Side-chain replacements in a minibinder against a Vibrio N-acetyltransferase

The target is an N-acetyltransferase from Vibrio, possibly a single domain of it: MGLRHITESDVAYLSKHMKPQDVLELKAALGVSPLVGLERSIASSSEAHALEVDGRPVAIGGVTQTQYGGLAWVLTVDNVKSFGRELTAYAKLLSNQYLDQYGQLYNYVALSNVISLRWLERLGFKRGEECSFNGVPFVLMYKRRN

The starting design is a minibinder of 68 residues: MKNFTSRQIKFIIMLTNFLGDYKAAFRKNGGHVTEEEYQALRKWGKEDFGLTDEEAEEILKDFVEILK

Backbone model:
């Protein structure tokens, strides 16, 4: 159990078992399948990790350097609620480390993704401006170093 | 921290989605972005995201540095 390096089997597993809301957001915002979305996110990232529980990946996430700060992302399995404590603990640790490195973390989250919006607010993210990707409303979620 | 418009942030995210591909092309080009490539990126930001020339240039100058 814990953070580790991402393997090809992790990507294959998560692409087939990804949470439907994450699948929807990848399609709306980026126009990509779960597999392509995972591959591109990993390839773009300065840091990316798999969270393993009981021998299988439950989440893959990371951060990409951009001129607006660290673009932080996480994609999870469809039963991720069973691993919420572990995910939150690692998300808190990593987001604090990334925040020190990049000064600001951000991403867009669909307004319909109430669970992720609440989760990010618990991690200290604030809501910014709304926008639309392919007819789906999103909101900028960001966290800045004080 | 720079203040970008929502249109600029959307463009940044789309560029970032292809960052791995752009880094690979950058290496194949001997460590540079050609003028043709740069102008294609500018056109993409202007036409698909509604950016002005100045808004696109602000993003692309830093994007080229990120490729290095």
């Amino acid at each position: 159990m814990g953070l580790r390096h991402i393997t090809e089997s992790d990507v294959a597993y998560l692409s087939k078992h990804m949470k439907p809301q994450d699948v929807l957001e990848l399609k709306a915002a980026l126009g990509v399948s779960p597999l392509v979305g995972l591959e591109r996110s990993i390839a773009s990232s300065s840091e990316a990790h798999a969270l393993e529980v009981d021998g299988r990946p439950v989440a893959i996430g990371g951060v990409t350097q951009t001129q607006y700060g660290g673009l932080a992302w996480v994609l999870t399995v469809d039963n991720v609620k069973s691993f919420g404590r572990e995910l939150t603990a690692y998300a808190k640790l990593l987001s604090n480390q990334y925040l020190d490195q990049y000064g600001q973390l951000y991403n867009y989250v669909a307004l319909s993704n109430v669970i992720s919006l609440r989760w990010l607010e618990r991690l200290g993210f604030k809501r910014g401006e709304e926008c639309s990707f392919n007819g789906v409303p999103f909101v900028l979620m960001y966290k800045r170093r004080n | 921290m720079k203040n970008f418009t929502s249109r600029q942030i959307k463009f940044i995210i789309m560029l970032t989605n292809f960052l791995g591909d752009y880094k690979a092309a950058f290496r194949k080009n001997g460590g540079h972005v050609t003028e043709e490539e740069y102008q294609a990126l500018r056109k993409w930001g202007k036409e698909d995201f509604g950016l002005t020339d100045e808004e696109a240039e602000e993003i692309l100058k830093d994007f080229v540095e990120i490729l290095k």

All structures and effects on binding described here are computed, not measured.

The first candidate carries p.Asn17Tyr, in helix 1. If this replacement is introduced into the binder, predicted binding stays about the same. Asn17 rests against target Leu30, and the larger tyrosine also reaches target Arg40, Ser41 and Leu71. However, binder Thr16 and Leu19 lose their contacts with target Ser44, and binder Ile12 leaves target Gln67. The gains and losses plausibly cancel, and the starting design remains the running best.

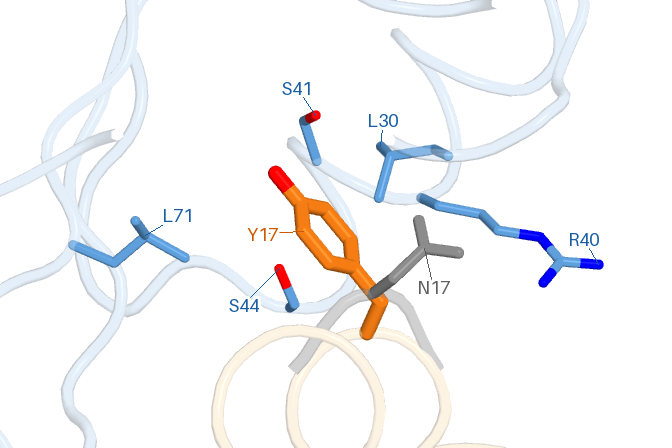
The replacement p.Asn17Tyr, with the old side chain in gray, the new one in orange, and target Leu30, Arg40, Ser41, Ser44 and Leu71 in blue. Only one of the repeated predictions is pictured each time, with dashes for its possible hydrogen bonds; the text goes by what most predictions agree on, which may be fewer bonds.

The thing to know about p.Thr16Gly and p.Phe18Asn, made together in helix 1, is that they strengthen the predicted interaction. Glycine gives up the threonine's packing against target Thr64, Thr66 and Leu71 but keeps the backbone hydrogen bond to target Ser44. Phe18 lies against target Arg40, whereas asparagine only grazes Arg40 and Ser44. Elsewhere, binder Ile9, Ile12 and Met14 gain contacts with target Leu140, Tyr68 and Leu30, respectively. Smaller side chains may let the helix settle more favorably, though neither replacement can be credited alone. Both are carried forward.

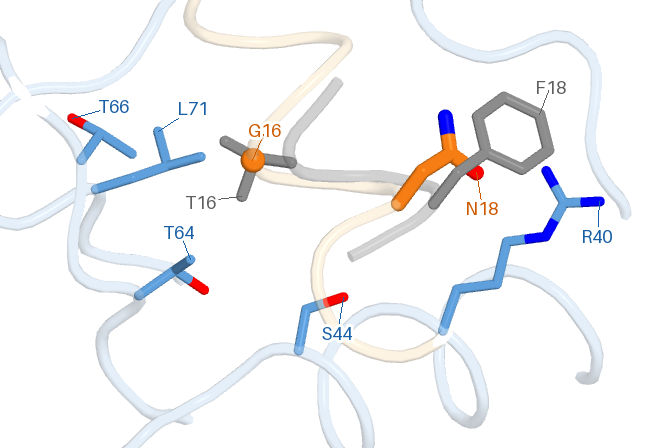
The replacements p.Thr16Gly and p.Phe18Asn, with target Arg40, Ser44, Thr64, Thr66 and Leu71.

Here is what p.Ile59Thr, in helix 3, does to this binder: it sharply lowers predicted affinity. Ile59 hydrogen-bonds to target Gln67 through its backbone, and the variant cannot be placed reliably on the target. Threonine could make the same backbone bond, so that contact does not explain the loss. The isoleucine side chain may instead support the binder's own fold, and it is retained.

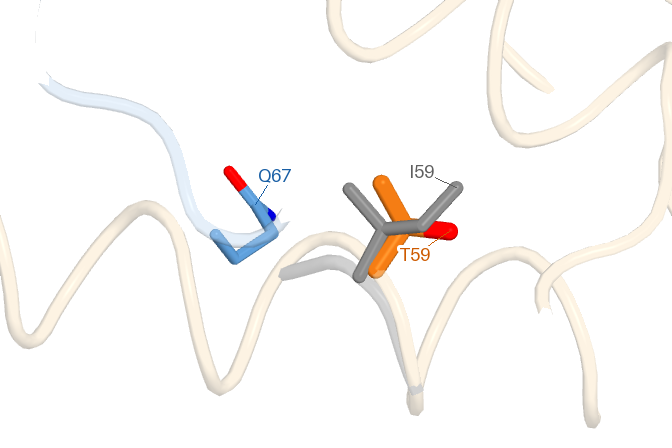
The p.Ile59Thr variant laid onto the earlier design's pose, beside target Gln67.

The next candidate puts p.Ile66Val on the binder: predicted binding is far down against the running best. Ile66, near the end of helix 3, sits against target Thr66 and Gln67, while the valine variant has no dependable bound arrangement. Valine is similarly branched and hydrophobic but one carbon shorter, which suggests that reach matters here. Ile66 stays.

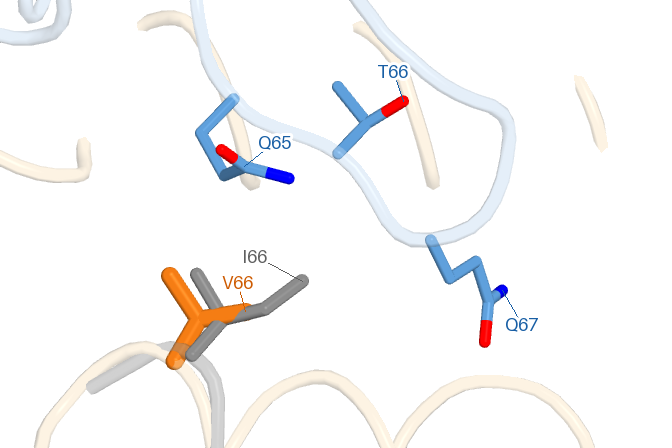
The replacement p.Ile66Val, with target Gln65, Thr66 and Gln67.

Binding under p.Leu19Tyr, in helix 1, is predicted to be severely impaired. In the running best, Leu19 fits against target Ser44 and Thr64, and its backbone hydrogen-bonds to that serine. With tyrosine, the binder's position becomes uncertain. A long, rigid ring probably does not fit where leucine does, and the replacement is dropped.

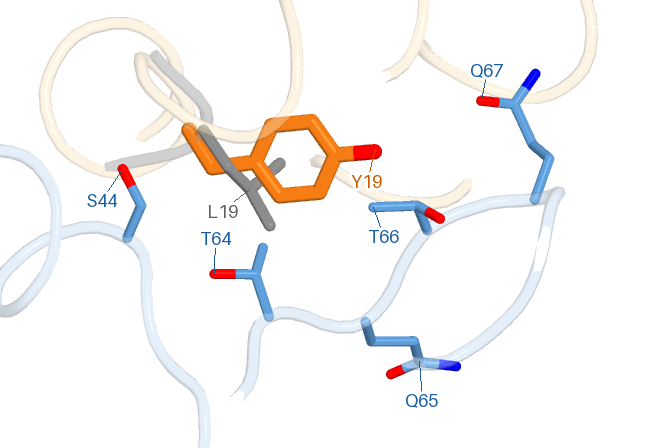
The replacement p.Leu19Tyr, with target Ser44, Thr64, Gln65, Thr66 and Gln67.

If p.Lys2His and p.Asn17Asp are introduced together, binding is expected to weaken greatly. Lys2, in the binder's opening loop, leans on target Tyr68. Binder Asn17 touches target Leu30 and, in the running best, makes a backbone hydrogen bond to target Ser44. No convincing complex emerges for the variant. A negative charge beside a hydrophobic leucine could be costly, but the change in the loop could matter too. Neither is kept.

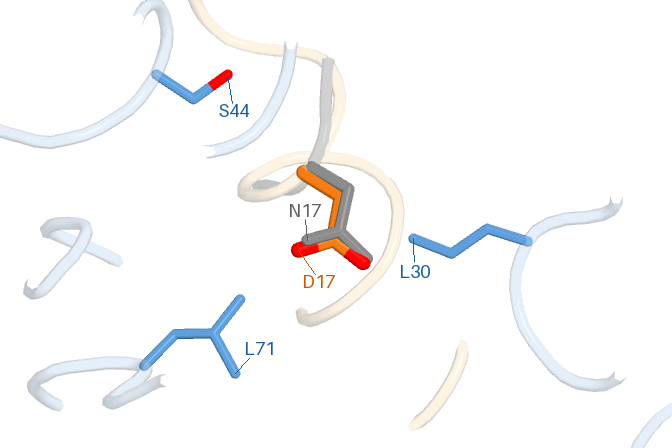
The replacement p.Asn17Asp, with the variant laid onto the earlier design's pose near target Leu30, Ser44 and Leu71.

The thing to know about p.Ile9Val, in helix 1, is that it weakens the modelled interaction. Ile9 occupies a hydrophobic patch formed by target Tyr68, Tyr108 and Leu140. Valine still meets the tyrosines but falls short of the leucine. Poorer filling of this patch is the likely cost, so isoleucine remains.

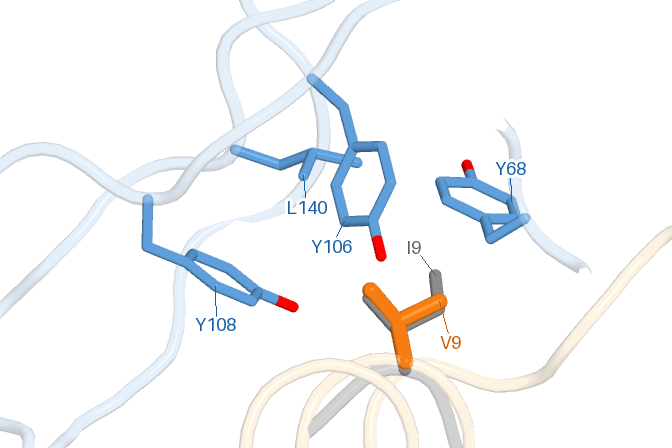
The replacement p.Ile9Val, with target Tyr68, Tyr106, Tyr108 and Leu140.

Here is what p.Met14Gln and p.Phe63Met do together: they lower predicted affinity by a wide margin. Met14, in helix 1, contacts target Leu30, while Phe63, in helix 3, only brushes target Gln67. The variant has no trustworthy placement. Glutamine puts a polar amide at a nonpolar contact, and losing the phenyl ring might disturb the binder's internal packing. These effects cannot be separated, and both replacements are discarded.

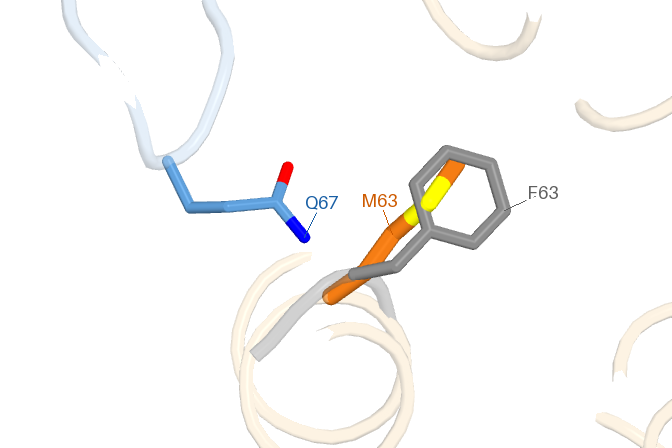
The replacement p.Phe63Met, with the variant laid onto the earlier design's pose beside target Gln67.

Another candidate places p.Gly20Ala in helix 1 of the binder: predicted binding is far up against the running best. Alanine keeps the glycine's backbone hydrogen bond to target Ser44 and adds packing against target Ala43. Binder Ile9, Phe63 and Ile66 also gain contacts with target Tyr106, Gln67 and Gln65, respectively, although binder Leu19 leaves target Thr64. The added methyl group probably fills a small gap, and alanine also favors a helix more than glycine does. This candidate becomes the running best.

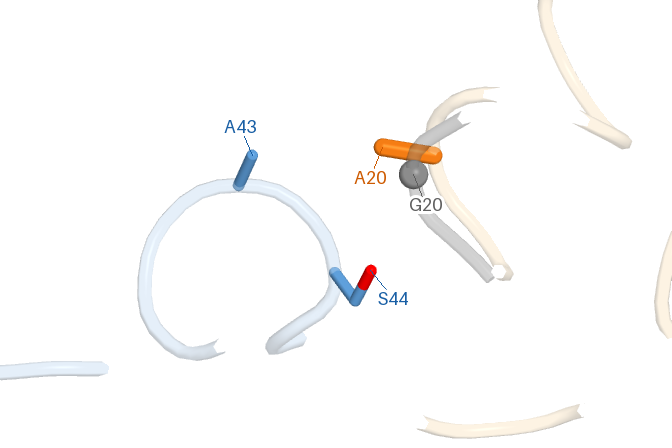
The replacement p.Gly20Ala, with target Ala43 and Ser44.

Binding under p.Met1Ser with p.Phe63Val is predicted to be greatly impaired. Met1, at the binder's amino terminus, touches target Gln104, and binder Phe63 now rests on target Gln67. The variant cannot be positioned with confidence. Valine is much smaller than phenylalanine and less suited to a helix, while serine lacks methionine's reach, but this candidate cannot show which change matters. Neither is carried forward.

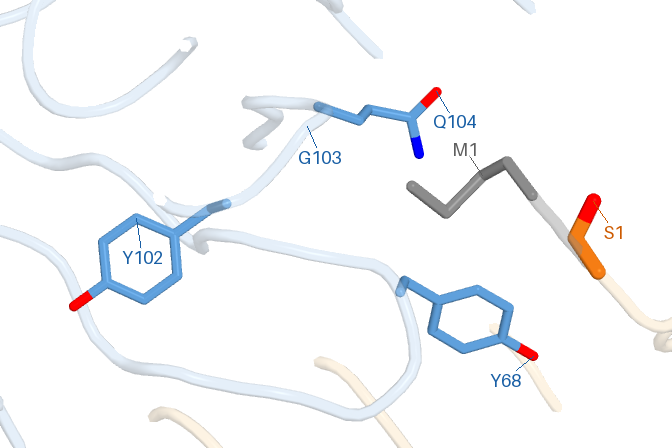
The replacement p.Met1Ser, with target Tyr68, Tyr102, Gly103 and Gln104.

If p.Asn17Ile is introduced into helix 1, predicted binding weakens sharply. Isoleucine keeps the contact with target Leu30 and the backbone hydrogen bond to target Ser44, and it adds a contact with target Arg40. Binder Leu19, meanwhile, stops packing against that serine. These modest shifts hardly explain so large a loss. Since tyrosine is tolerated in the starting design, size alone is an unlikely cause; branching close to the backbone, or the lack of a polar group, may be responsible. Asn17 is retained.

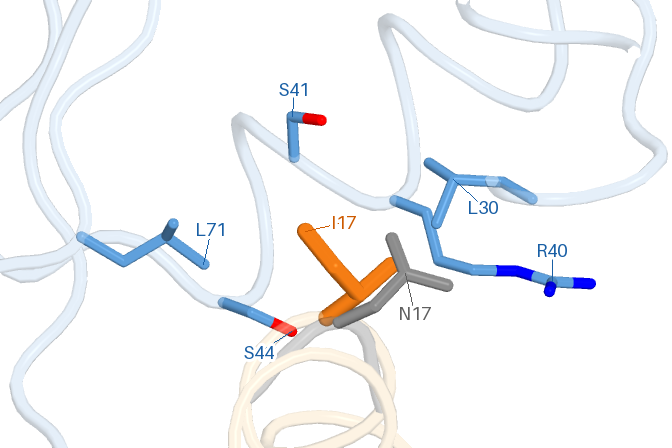
The replacement p.Asn17Ile, with target Leu30, Arg40, Ser41, Ser44 and Leu71.

The thing to know about p.Ile59Tyr is that it greatly weakens the predicted interaction. The only contact that binder Ile59 makes across the interface is its backbone hydrogen bond to target Gln67, yet the tyrosine variant yields no reliable complex. A small polar residue and a large aromatic one both fare badly here. This suggests that isoleucine's shape and hydrophobicity help hold helix 3 in place, and it stays.

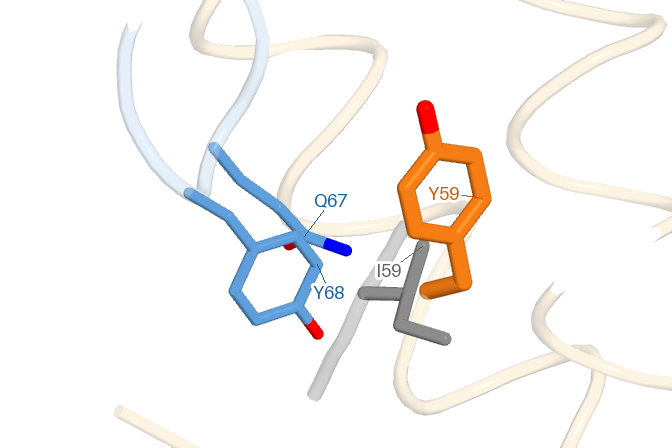
The replacement p.Ile59Tyr, with target Gln67 and Tyr68.

Here is what p.Ala20Trp does to this binder: it lowers computed affinity steeply. Ala20 lies close against Ala43 and Ser44 in a target helix, and with tryptophan no well-defined binding mode is found. Taken with the glycine comparison, this implies room for a methyl group but not for a bulky indole. The running best keeps alanine.

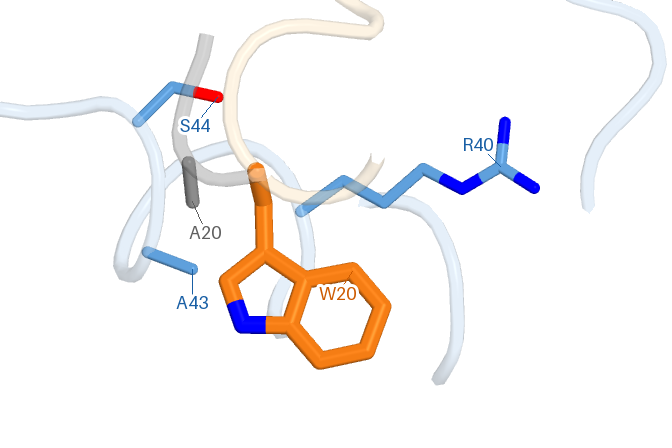
The replacement p.Ala20Trp, with target Arg40, Ala43 and Ser44.

The next candidate puts p.Met1Ala on the binder: predicted binding is about level with the running best. Methionine touches target Gln104, whereas alanine makes no lasting contact with the target, so this terminal interaction appears dispensable. That casts suspicion on p.Phe63Val in the earlier pairing with p.Met1Ser, although serine and alanine need not behave alike. With no clear gain, Met1 remains.

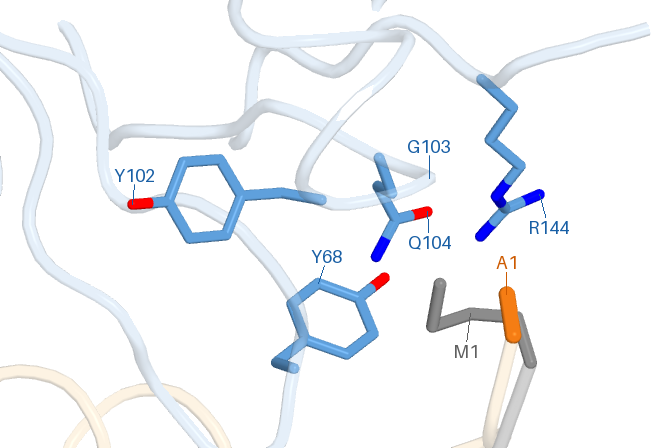
The replacement p.Met1Ala, with target Tyr68, Tyr102, Gly103, Gln104 and Arg144.

Binding under p.Ile9Val, this time in the design containing Ala20, is predicted to be severely impaired. Here Ile9 contacts target Tyr68, Tyr106, Tyr108 and Leu140, of which valine keeps only Tyr68. Binder Asp62 and Phe63 also come away from target Gln67. The penalty is larger than before, perhaps because the isoleucine now fits more snugly and helps position the rest of the binder. The replacement is again set aside.

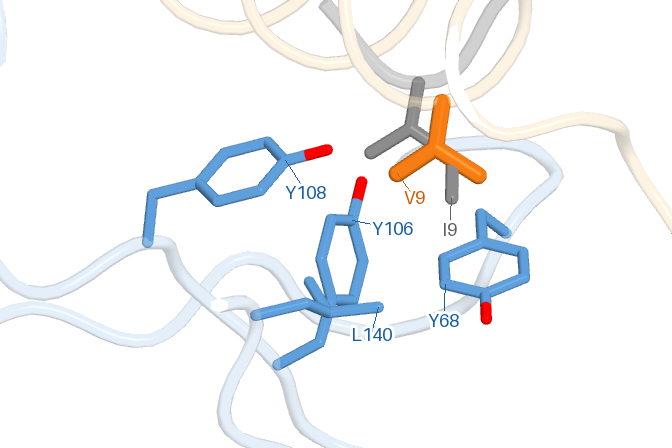
The replacement p.Ile9Val, shown among target Tyr68, Tyr106, Tyr108 and Leu140.

If p.Ile13Tyr is introduced into helix 1, predicted binding improves. Ile13 contacts target Leu71, Tyr106 and Tyr108. Tyrosine gives up Tyr106 but extends to target Ala29, Leu30 and Phe133, a largely nonpolar surface that plausibly suits a broad aromatic ring. Binder Lys10 gains a backbone hydrogen bond to target Tyr108, and binder Leu19 regains target Thr64. In exchange, binder Ile9 and Ile12 lose target Tyr106 and Thr66, respectively, and binder Asn17 loses its backbone bond to target Ser44. Tyr13 joins the running best.

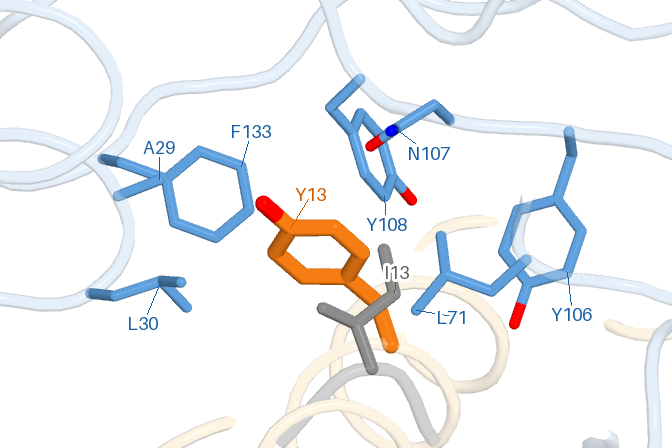
The replacement p.Ile13Tyr, with target Ala29, Leu30, Leu71, Tyr106, Tyr108 and Phe133.

The thing to know about p.Ile9Gln with p.Asn18Trp, both in helix 1, is that the pair weakens the predicted interaction. Glutamine touches and hydrogen-bonds to target Tyr68 but loses the isoleucine's contacts with target Tyr108 and Leu140. Tryptophan lies against target Val32 and Arg40, where asparagine makes little contact, and binder Asp21 gains a salt bridge to that arginine. Lost hydrophobic packing at position 9 would agree with the valine results, though the replacements are not tested separately. Neither is kept.

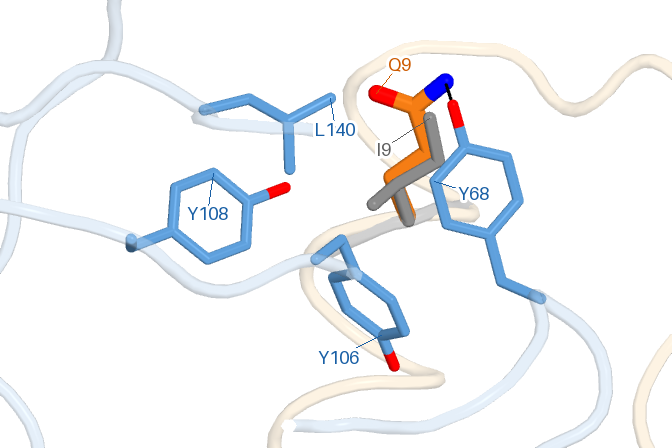
The replacement p.Ile9Gln, with target Tyr68, Tyr106, Tyr108 and Leu140.

Here is what p.Asn18Asp does to this binder: it leaves predicted affinity essentially unchanged. Asparagine only skims target Arg40 and Ser44, while aspartate forms a salt bridge with the arginine. Such a pair may gain little because both charged groups give up favorable interactions with water. Asn18 stays.

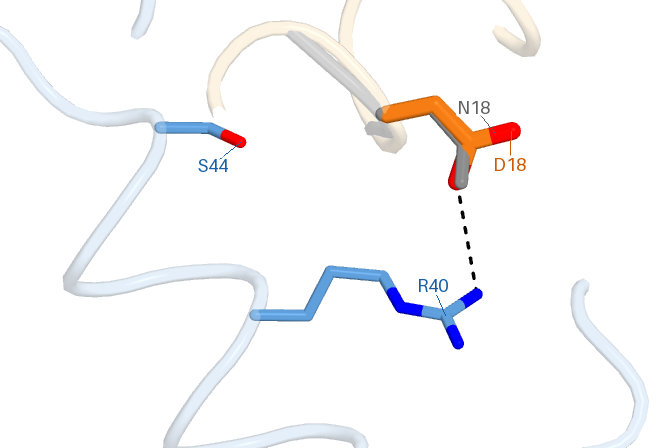
The replacement p.Asn18Asp, with target Arg40 and Ser44.

The best design overall combines p.Ile13Tyr, p.Thr16Gly, p.Phe18Asn and p.Gly20Ala. Its predicted binding is far better than that of the starting design, and its interface is modelled with confidence. Its sequence is: MKNFTSRQIKFIYMLGNNLADYKAAFRKNGGHVTEEEYQALRKWGKEDFGLTDEEAEEILKDFVEILK

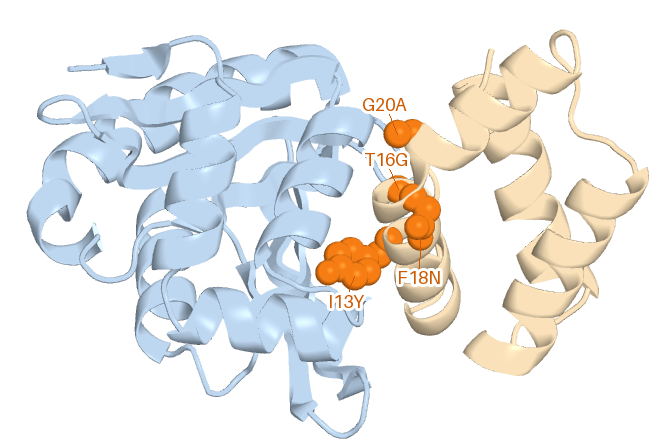
The whole final complex, with the target in pale blue, the binder in pale orange, and side chains that differ from the start as orange spheres.

Against this target, the predictions favor a binder whose first helix carries most of the interface. Binder position 9 does best with isoleucine, which reaches target Tyr68, Tyr108 and Leu140, and position 13 with tyrosine, which spans target Ala29, Leu30, Leu71, Tyr108 and Phe133. Binder Ser6 and Lys10 add hydrogen bonds to target Glu129 and the Ser132 backbone, respectively, though neither is varied. Near target Ala43 and Ser44, the preference is for modest size: alanine at binder position 20, leucine at 19, and glycine at 16 together with asparagine at 18. Helix 3 meets the target around Gln67 and fares best with Ile59, Ile66 and probably Phe63 intact.

The predictions argue against shortening binder Ile9 or Ile66, putting large aromatic rings at positions 19 or 20, exchanging Ile59 for threonine or tyrosine, and placing isoleucine at 17. Nor do they reward every added contact, since tyrosine at 17 and a salt bridge from 18 bring no clear gain. They favor side chains that fill the target's nonpolar patches while leaving the neighboring contacts largely in place.